Biochemist: The target is a YgiT-type zinc finger domain-containing protein from Paenibacillus.

Target sequence: MALNSDSLSSLNLTEEELIMLKIKAAMYTNGDTQEYIKGLILSDKRSVPDYKAYCTSCHDVKEMISVNRNEEFILSECESSMRVVVESVPKHKCSKCGSITSNMKLSAAIEEALETKLPNMRSDEKIPFQVLVS

Starting minibinder: VPLVFRPRKAYEELQELAEELLEEIAEEFGESPDEWVIDIIFRSSDDDVSYYAIFESPYGNYFFFIELRDGNWRFVFPLPRR

The two are predicted to dock like this:
């Protein structure tokens, strides 16, 4: 992993945002901005929001309500595969027709996270989403 | 026999295909593909999974989608403006 001298510039923070980051890091992590940001990532407990988005069943923009559903993943390690169910994955439900859709970018990130845990997941076929992201 | 679900591989392949198709879609409307938004989503039912690429134009509030079902891309049609 790279040294962090250039990592913050890749975030495209404004000058005001950089000053606030320095202040917050001084308050909470003794000036360590990397540790402050890591702490925020791990402690974020916000609910997944509802939003307006296109519903492929209604063919129109609808209010999409946040719901949780199980999702099954097939994981490969070398030449073997393992089935894992992640419980309560955030998904969205159309407020008009009830169609449930899943964000592929989220599902891809969940699979990546599961793959980092493969060596320790031999008989665990179900994992709560909250456990995975805590 | 149910198909094996692998969202990371599927997302990468669908994203690349959607980006290629976006160039054709944007050209059809005389727009630059830059700044268009691509959302890739899926729906699961009983024993079927449908993938969608939704395209939103920054210039005209257009929504387009492609459906991929059973390994084949299905038609693309203009979506109603919002």
């Amino acid at each position: 992993m790279a040294l962090n001298s250039d990592s913050l510039s890749s975030l495209n923070l404004t000058e005001e945002e950089l000053i606030m980051l320095k202040i917050k890091a001084a308050m909470y992590t003794n000036g360590d901005t990397q540790e402050y940001i890591k702490g925020l990532i791990l402690s974020d407990k916000r609910s997944v929001p509802d939003y307006k988005a296109y519903c492929t069943s209604c063919h129109d923009v609808k209010e999409m309500i946040s719901v949780n559903r199980n999702e099954e993943f097939i994981l490969s390690e070398c030449e073997s595969s393992m089935r894992v169910v992640v419980e309560s994955v955030p998904k969205h439900k159309c407020s008009k027709c009830g169609s449930i859709t899943s964000n592929m970018k989220l599902s891809a990130a969940i699979e990546e996270a599961l793959e980092t845990k493969l060596p320790n997941m031999r008989s665990d076929e179900k994992i709560p989403f909250q456990v995975l992201v805590s | 026999v149910p198909l094996v679900f692998r969202p990371r591989k599927a997302y990468e392949e669908l994203q690349e295909l959607a980006e290629e198709l976006l160039e054709e879609i944007a050209e059809e409307f005389g727009e630059s593909p830059d700044e268009w938004v691509i959302d890739i989503i899926f729906r699961s039912s009983d024993d079927d999974v449908s993938y969608y690429a939704i395209f939103e134009s920054p210039y005209g509030n257009y929504f387009f989608f492609i459906e991929l079902r059973d390994g084949n891309w299905r038609f693309v049609f203009p979506l109603p403006r919002r």

Structural biologist: All the structures and binding outcomes here are computed predictions, with no measured affinities behind them.

Biochemist: Does P7->A/Y52->F reduce predicted binding to the target?

Structural biologist: No, it increases it, and this design becomes the baseline. In the binder's first helix, A7 keeps proline's contacts with target F73, S107 and E111 and adds a backbone hydrogen bond to E111, plausibly because alanine has the amide hydrogen that proline lacks. In the third strand, F52 rests against target T56 as tyrosine does. The mutations arrive together, so neither can take the credit alone.

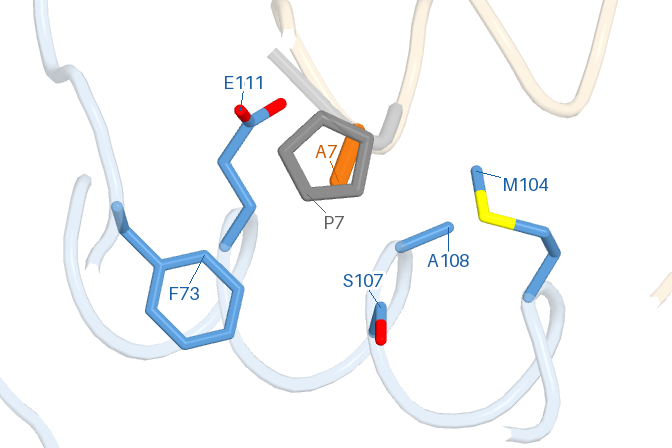
P7->A beside target F73, S107 and E111, with the old side chain gray, the new one orange and target residues blue. The close-ups each come from a single predicted structure, whose polar contacts are dashed; some don't hold up in repeat predictions, and the text doesn't count them.

Biochemist: Consider A7->R. Does it raise, lower or preserve predicted binding?

Structural biologist: It preserves it, so the baseline stays. Arginine retains the backbone bond to target E111 and adds a salt bridge to E71 and hydrogen bonds to S107 and the E72 backbone. Meanwhile, binder L3 loses target I74. The cost of ordering and desolvating a long, charged side chain may offset the gains.

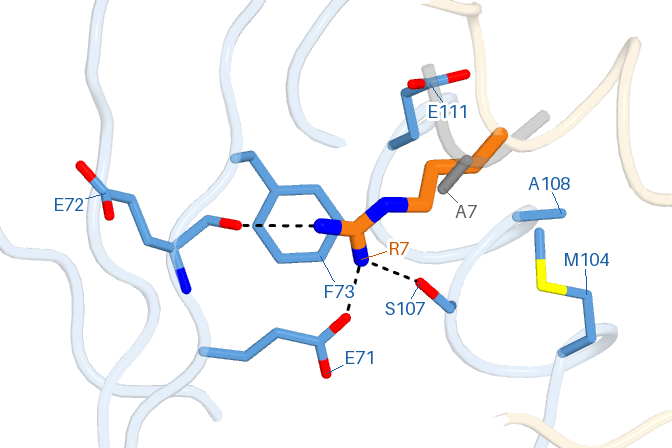
A7->R among target E71, E72, F73, S107 and E111.

Biochemist: Evaluate Y11->T: better binder, worse binder or equivalent?

Structural biologist: A far worse binder, by prediction. In the baseline, this first-helix tyrosine lies against target M104, K105 and A108. With threonine there is no reliable pose to inspect. My inference is that a short, polar, beta-branched residue covers that patch poorly and also suits the helix less well.

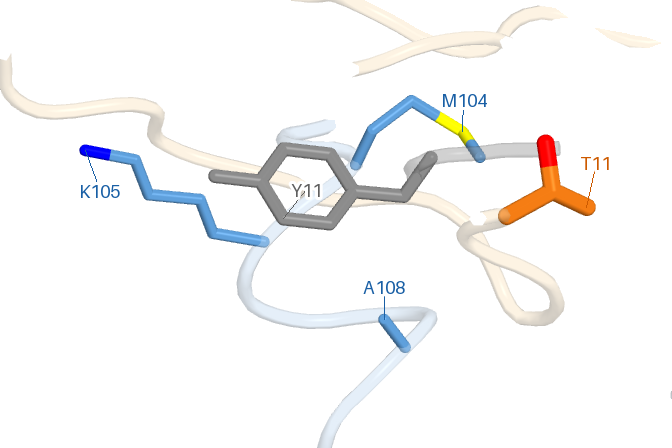
Y11->T laid onto the baseline pose, near target M104, K105 and A108.

Biochemist: How does predicted affinity change with A7->N?

Structural biologist: It falls sharply, and the complex cannot be modelled with confidence. Alanine fits against target F73, S107 and E111. Size alone cannot be the problem, since arginine is tolerated. Perhaps asparagine holds its polar group too close to F73, whereas arginine's hydrocarbon stem carries its charge farther out.

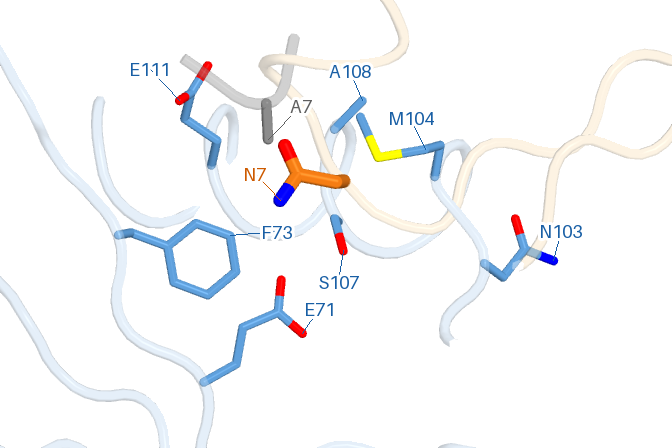
A7->N laid onto the baseline pose, near target F73, S107 and E111.

Biochemist: Is the A7->G design predicted to be the better binder?

Structural biologist: No, it is predicted worse. Glycine only grazes target M104 and E111, giving up alanine's packing and its backbone bond. Removing the methyl group probably leaves a gap and loosens the start of the binder's helix.

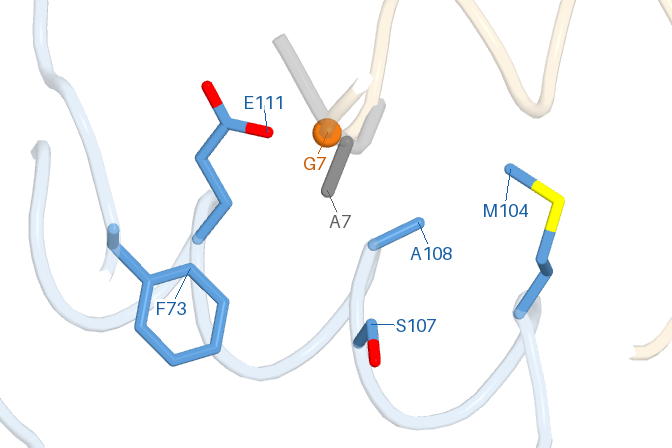
A7->G near target F73, M104, S107 and E111.

Biochemist: Does F42->L/Y62->N reduce predicted binding?

Structural biologist: Yes, it reduces it. In the binder's second strand, L42 keeps the backbone pairing with target S102 and still touches M104, but no longer packs against S102. In the fourth strand, replacing Y62 with asparagine gives up contact with target Y54 and V61. Binder S44 gains a backbone bond to target I100, evidently without compensating. Either lost ring could be responsible.

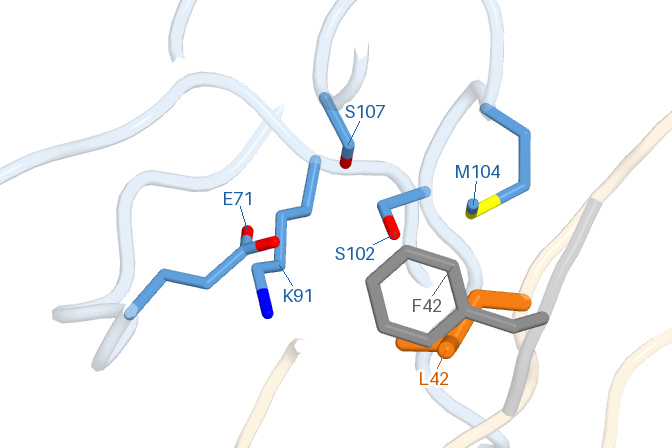
F42->L beside target E71, S102, M104 and S107.

Biochemist: Take V4->L. Is binding expected to rise, fall or hold?

Structural biologist: It is expected to hold, leaving the baseline in place. Valine, in the binder's first strand, sits against target E71, while leucine just brushes the stretch from E71 to I74. That valine contact seems to contribute little.

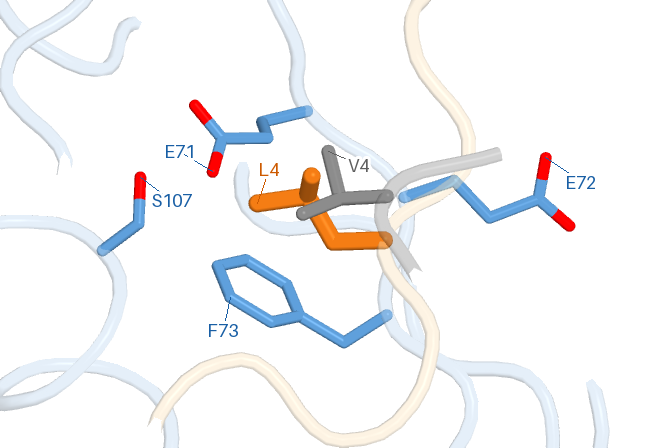
V4->L alongside target E71, E72 and F73.

Biochemist: How would you rate V4->I/Y11->V: better, worse or equivalent?

Structural biologist: Worse, in the prediction. Binder I4 makes only glancing contacts in place of valine's packing on target E71. V11 still reaches target M104 and K105 but misses A108, and binder A7 loses target F73. Given the threonine result, I suspect the shortened side chain at position 11, though this pair does not isolate it.

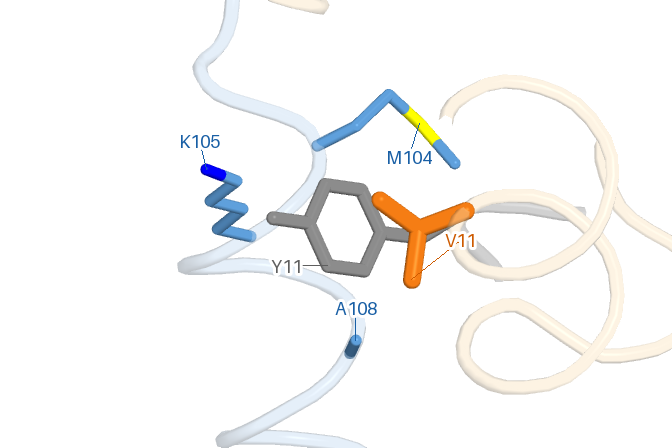
Y11->V facing target M104, K105 and A108.

Biochemist: Describe the change in predicted affinity from L3->W.

Structural biologist: It holds steady, and the baseline is unchanged. Leucine in the binder's first strand touches target E72 and I74, whereas tryptophan finds no lasting contact. Elsewhere, binder F63 and F65 pick up target V61 and Y54, respectively. Either those make up the difference or leucine's contacts are worth little.

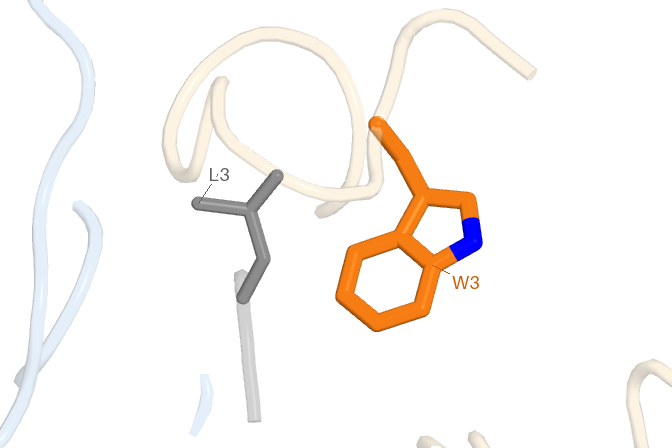
L3->W with the old binder laid onto the new pose, and no target residue close enough to draw.

Biochemist: Is V4->N predicted to improve on the baseline?

Structural biologist: No, it is predicted comparable and is not carried forward. Asparagine gives up valine's contact with target E71 and settles on nothing else, while binder R6 gains salt bridges to target E111 and E115. Like leucine, it suggests that position 4 is forgiving in this baseline.

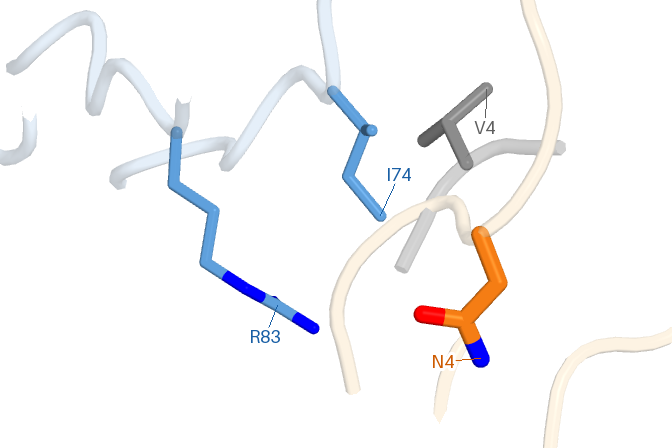
V4->N near target I74 and R83, with the old binder laid onto the new pose.

Biochemist: Does V4->K/A7->W weaken predicted binding?

Structural biologist: Yes, it weakens it. Binder K4 leaves target E71 and merely skims I74, forming no salt bridge. W7 packs against target F73, M104, S107 and E111 but lacks alanine's backbone bond, and binder R8 loses target A108. The rigid ring may displace the helix, although lysine could share the blame.

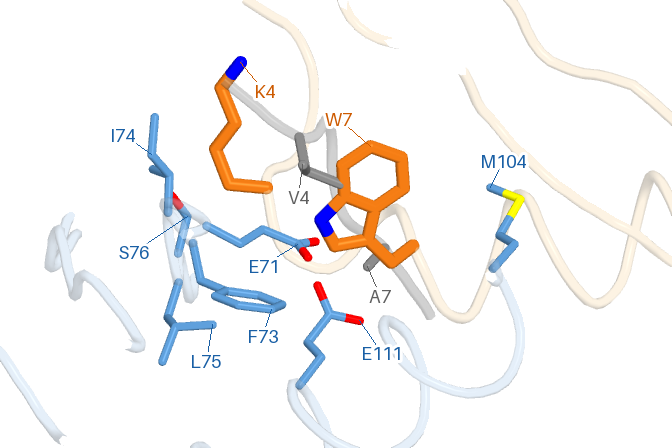
A7->W and V4->K among target E71, F73, I74, M104 and E111.

Biochemist: Consider A7->G/F52->L. Does it raise, lower or preserve predicted binding?

Structural biologist: It lowers it greatly, and no dependable pose emerges. The mutations remove the methyl beside target F73 and the ring against target T56. Glycine alone is less damaging, so leucine appears to add to the harm, at least in this combination. The ring at 52 may support the binder's sheet as well as touch the target.

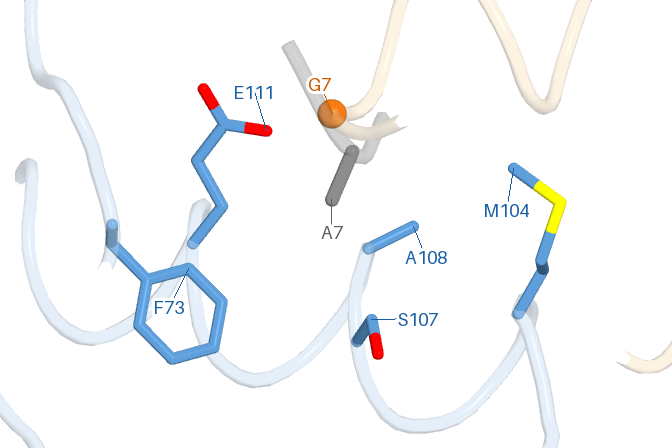
A7->G near target F73, S107 and E111.

Biochemist: Evaluate L3->W/R8->Y: better, worse or equivalent?

Structural biologist: It is modelled as a worse binder. W3 again loses leucine's hold on target E72 and I74. In the first helix, Y8 keeps the backbone bond to target E111 and touches A108 and E112, but cannot reproduce arginine's salt bridge to E115. Since L3->W alone is neutral, suspicion falls on the tyrosine.

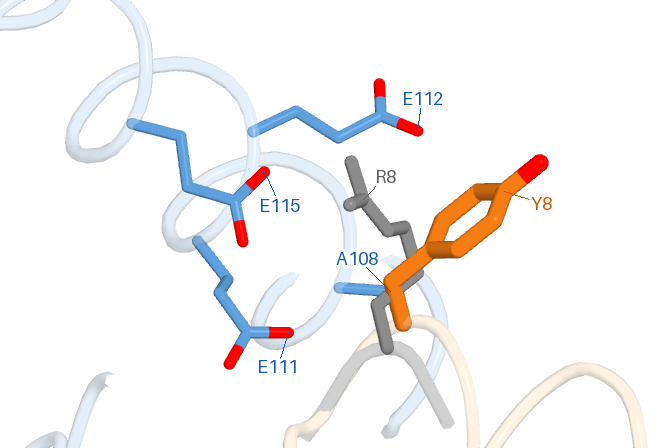
R8->Y beside target A108, E111, E112 and E115.

Biochemist: What happens to predicted affinity with R8->T?

Structural biologist: It stays about level, so the baseline stands. Threonine loses the salt bridge to target E115 and the packing on A108, but keeps the backbone bond to E111 and adds a side-chain hydrogen bond to that glutamate. The salt bridge therefore looks replaceable, perhaps by this short-range polar contact.

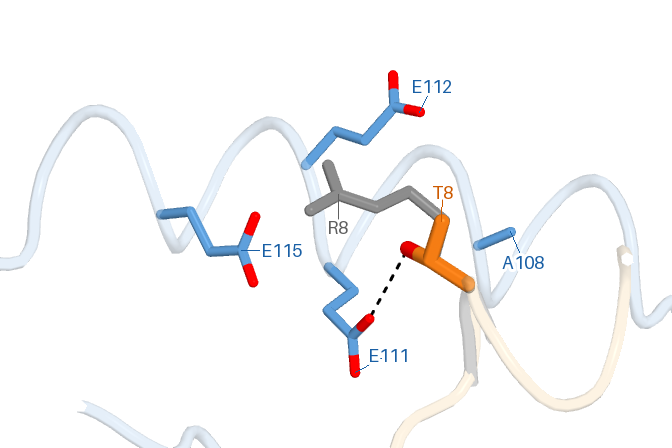
R8->T near target A108, E111, E112 and E115.

Biochemist: Is R8->Y on its own predicted to be the better binder?

Structural biologist: No, it is predicted worse. Of arginine's contacts, only the backbone bond to target E111 survives, and neighboring binder A7 stops packing on target F73 and E111. Arginine and threonine each offer a side-chain partner to one of the target's glutamates. Tyrosine makes no such bond in either design containing it, which may explain the difference.

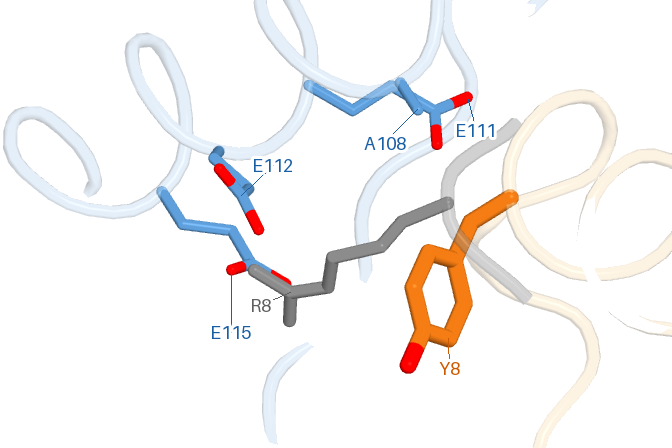
R8->Y facing target A108, E111, E112 and E115.

Biochemist: Does L3->A reduce predicted binding?

Structural biologist: No, it increases it, and this becomes the baseline, on top of P7->A/Y52->F. Alanine touches target E72 and I74 just as leucine does. The gains are next door: binder V4 and R6 form backbone hydrogen bonds with target I74, and binder F5 packs against it. The smaller side chain probably lets the two strands lie close enough to pair, which neither leucine nor tryptophan encourages.

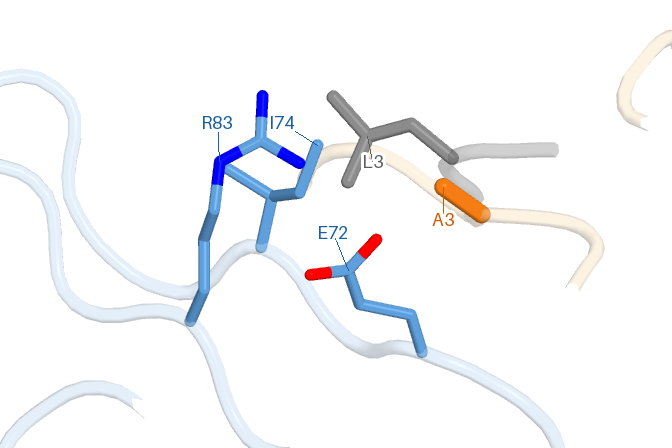
L3->A beside target E72, I74 and R83.

Biochemist: Take D39->E. Is binding expected to rise, fall or hold?

Structural biologist: It is expected to fall. Aspartate, in the binder's second strand, has no stable target contact, while the longer glutamate hydrogen bonds to the target's Y51. However, binder P2 loses its backbone pairing with target E72, F42 loses target E71, and R43 loses its bond to the backbone of target T56. Reaching the new partner may shift the binder off better contacts.

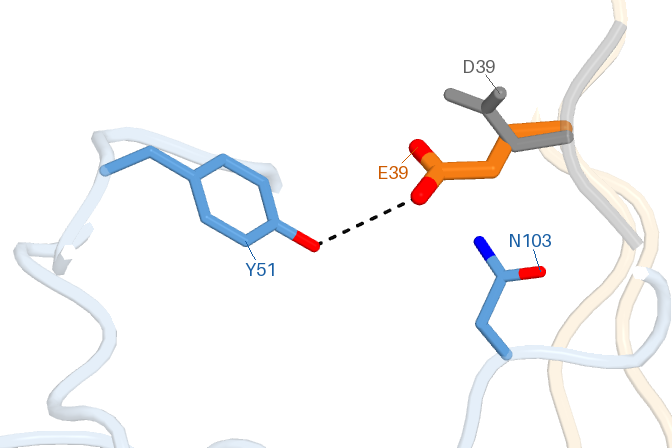
D39->E near target Y51 and N103.

Biochemist: How would you rate R6->Y: better, worse or equivalent?

Structural biologist: Worse, by prediction. In the loop before the binder's first helix, arginine packs against target E77 and forms a salt bridge with it. Tyrosine keeps the backbone bond to target I74 but rests on S76 instead. Losing the charge pair is the likeliest cause, though binder V1, F42 and R43 also shed contacts.

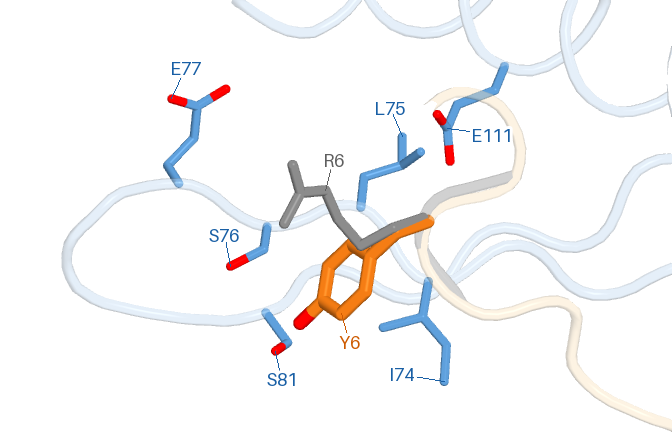
R6->Y among target I74, S76 and E77.

Biochemist: Which design comes out best overall?

Structural biologist: The one carrying L3->A/P7->A/Y52->F. It is predicted to bind far better than the starting design, with a confidently modelled interface.

Its sequence: VPAVFRARKAYEELQELAEELLEEIAEEFGESPDEWVIDIIFRSSDDDVSYFAIFESPYGNYFFFIELRDGNWRFVFPLPRR

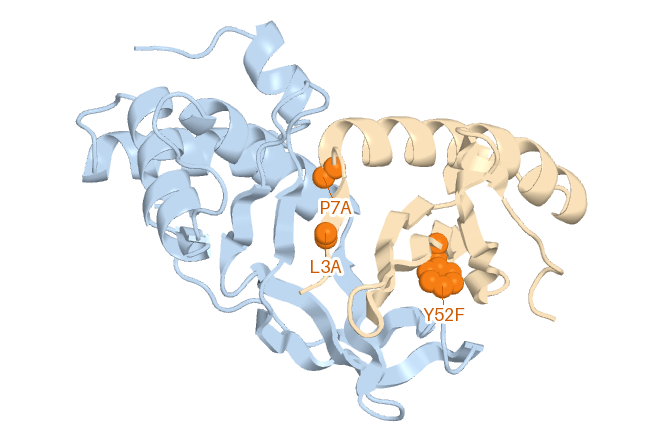
The whole final complex, target pale blue and binder pale orange, with side chains that differ from the start as orange spheres.

Biochemist: What does this target want from a binder?

Structural biologist: The predictions favor backbone pairing along two target strands. Binder P2, V4 and R6 pair with target E72 and I74, apparently helped by a small residue at position 3. Binder I40, F42 and S44 pair with target M104, S102 and I100, respectively.

Against the target's helix, they favor alanine at binder position 7, with arginine tolerated, and a backbone free to bond to target E111. Position 8 suits arginine or threonine, which can engage the target's glutamates, and position 11 suits tyrosine, covering target M104, K105 and A108. Arginine at 6 complements target E77. The rings at binder positions 42, 52 and 62 look worth keeping, though each is changed only in a paired design. Position 4 accepts leucine or asparagine, at least before L3->A tightens the strand pairing.

The predictions disfavor glycine or asparagine at 7, short branched residues at 11, tyrosine at 6 or 8, and glutamate at 39. An added side-chain contact does not reliably help, and the best design is the one whose backbone pairs closely with the target.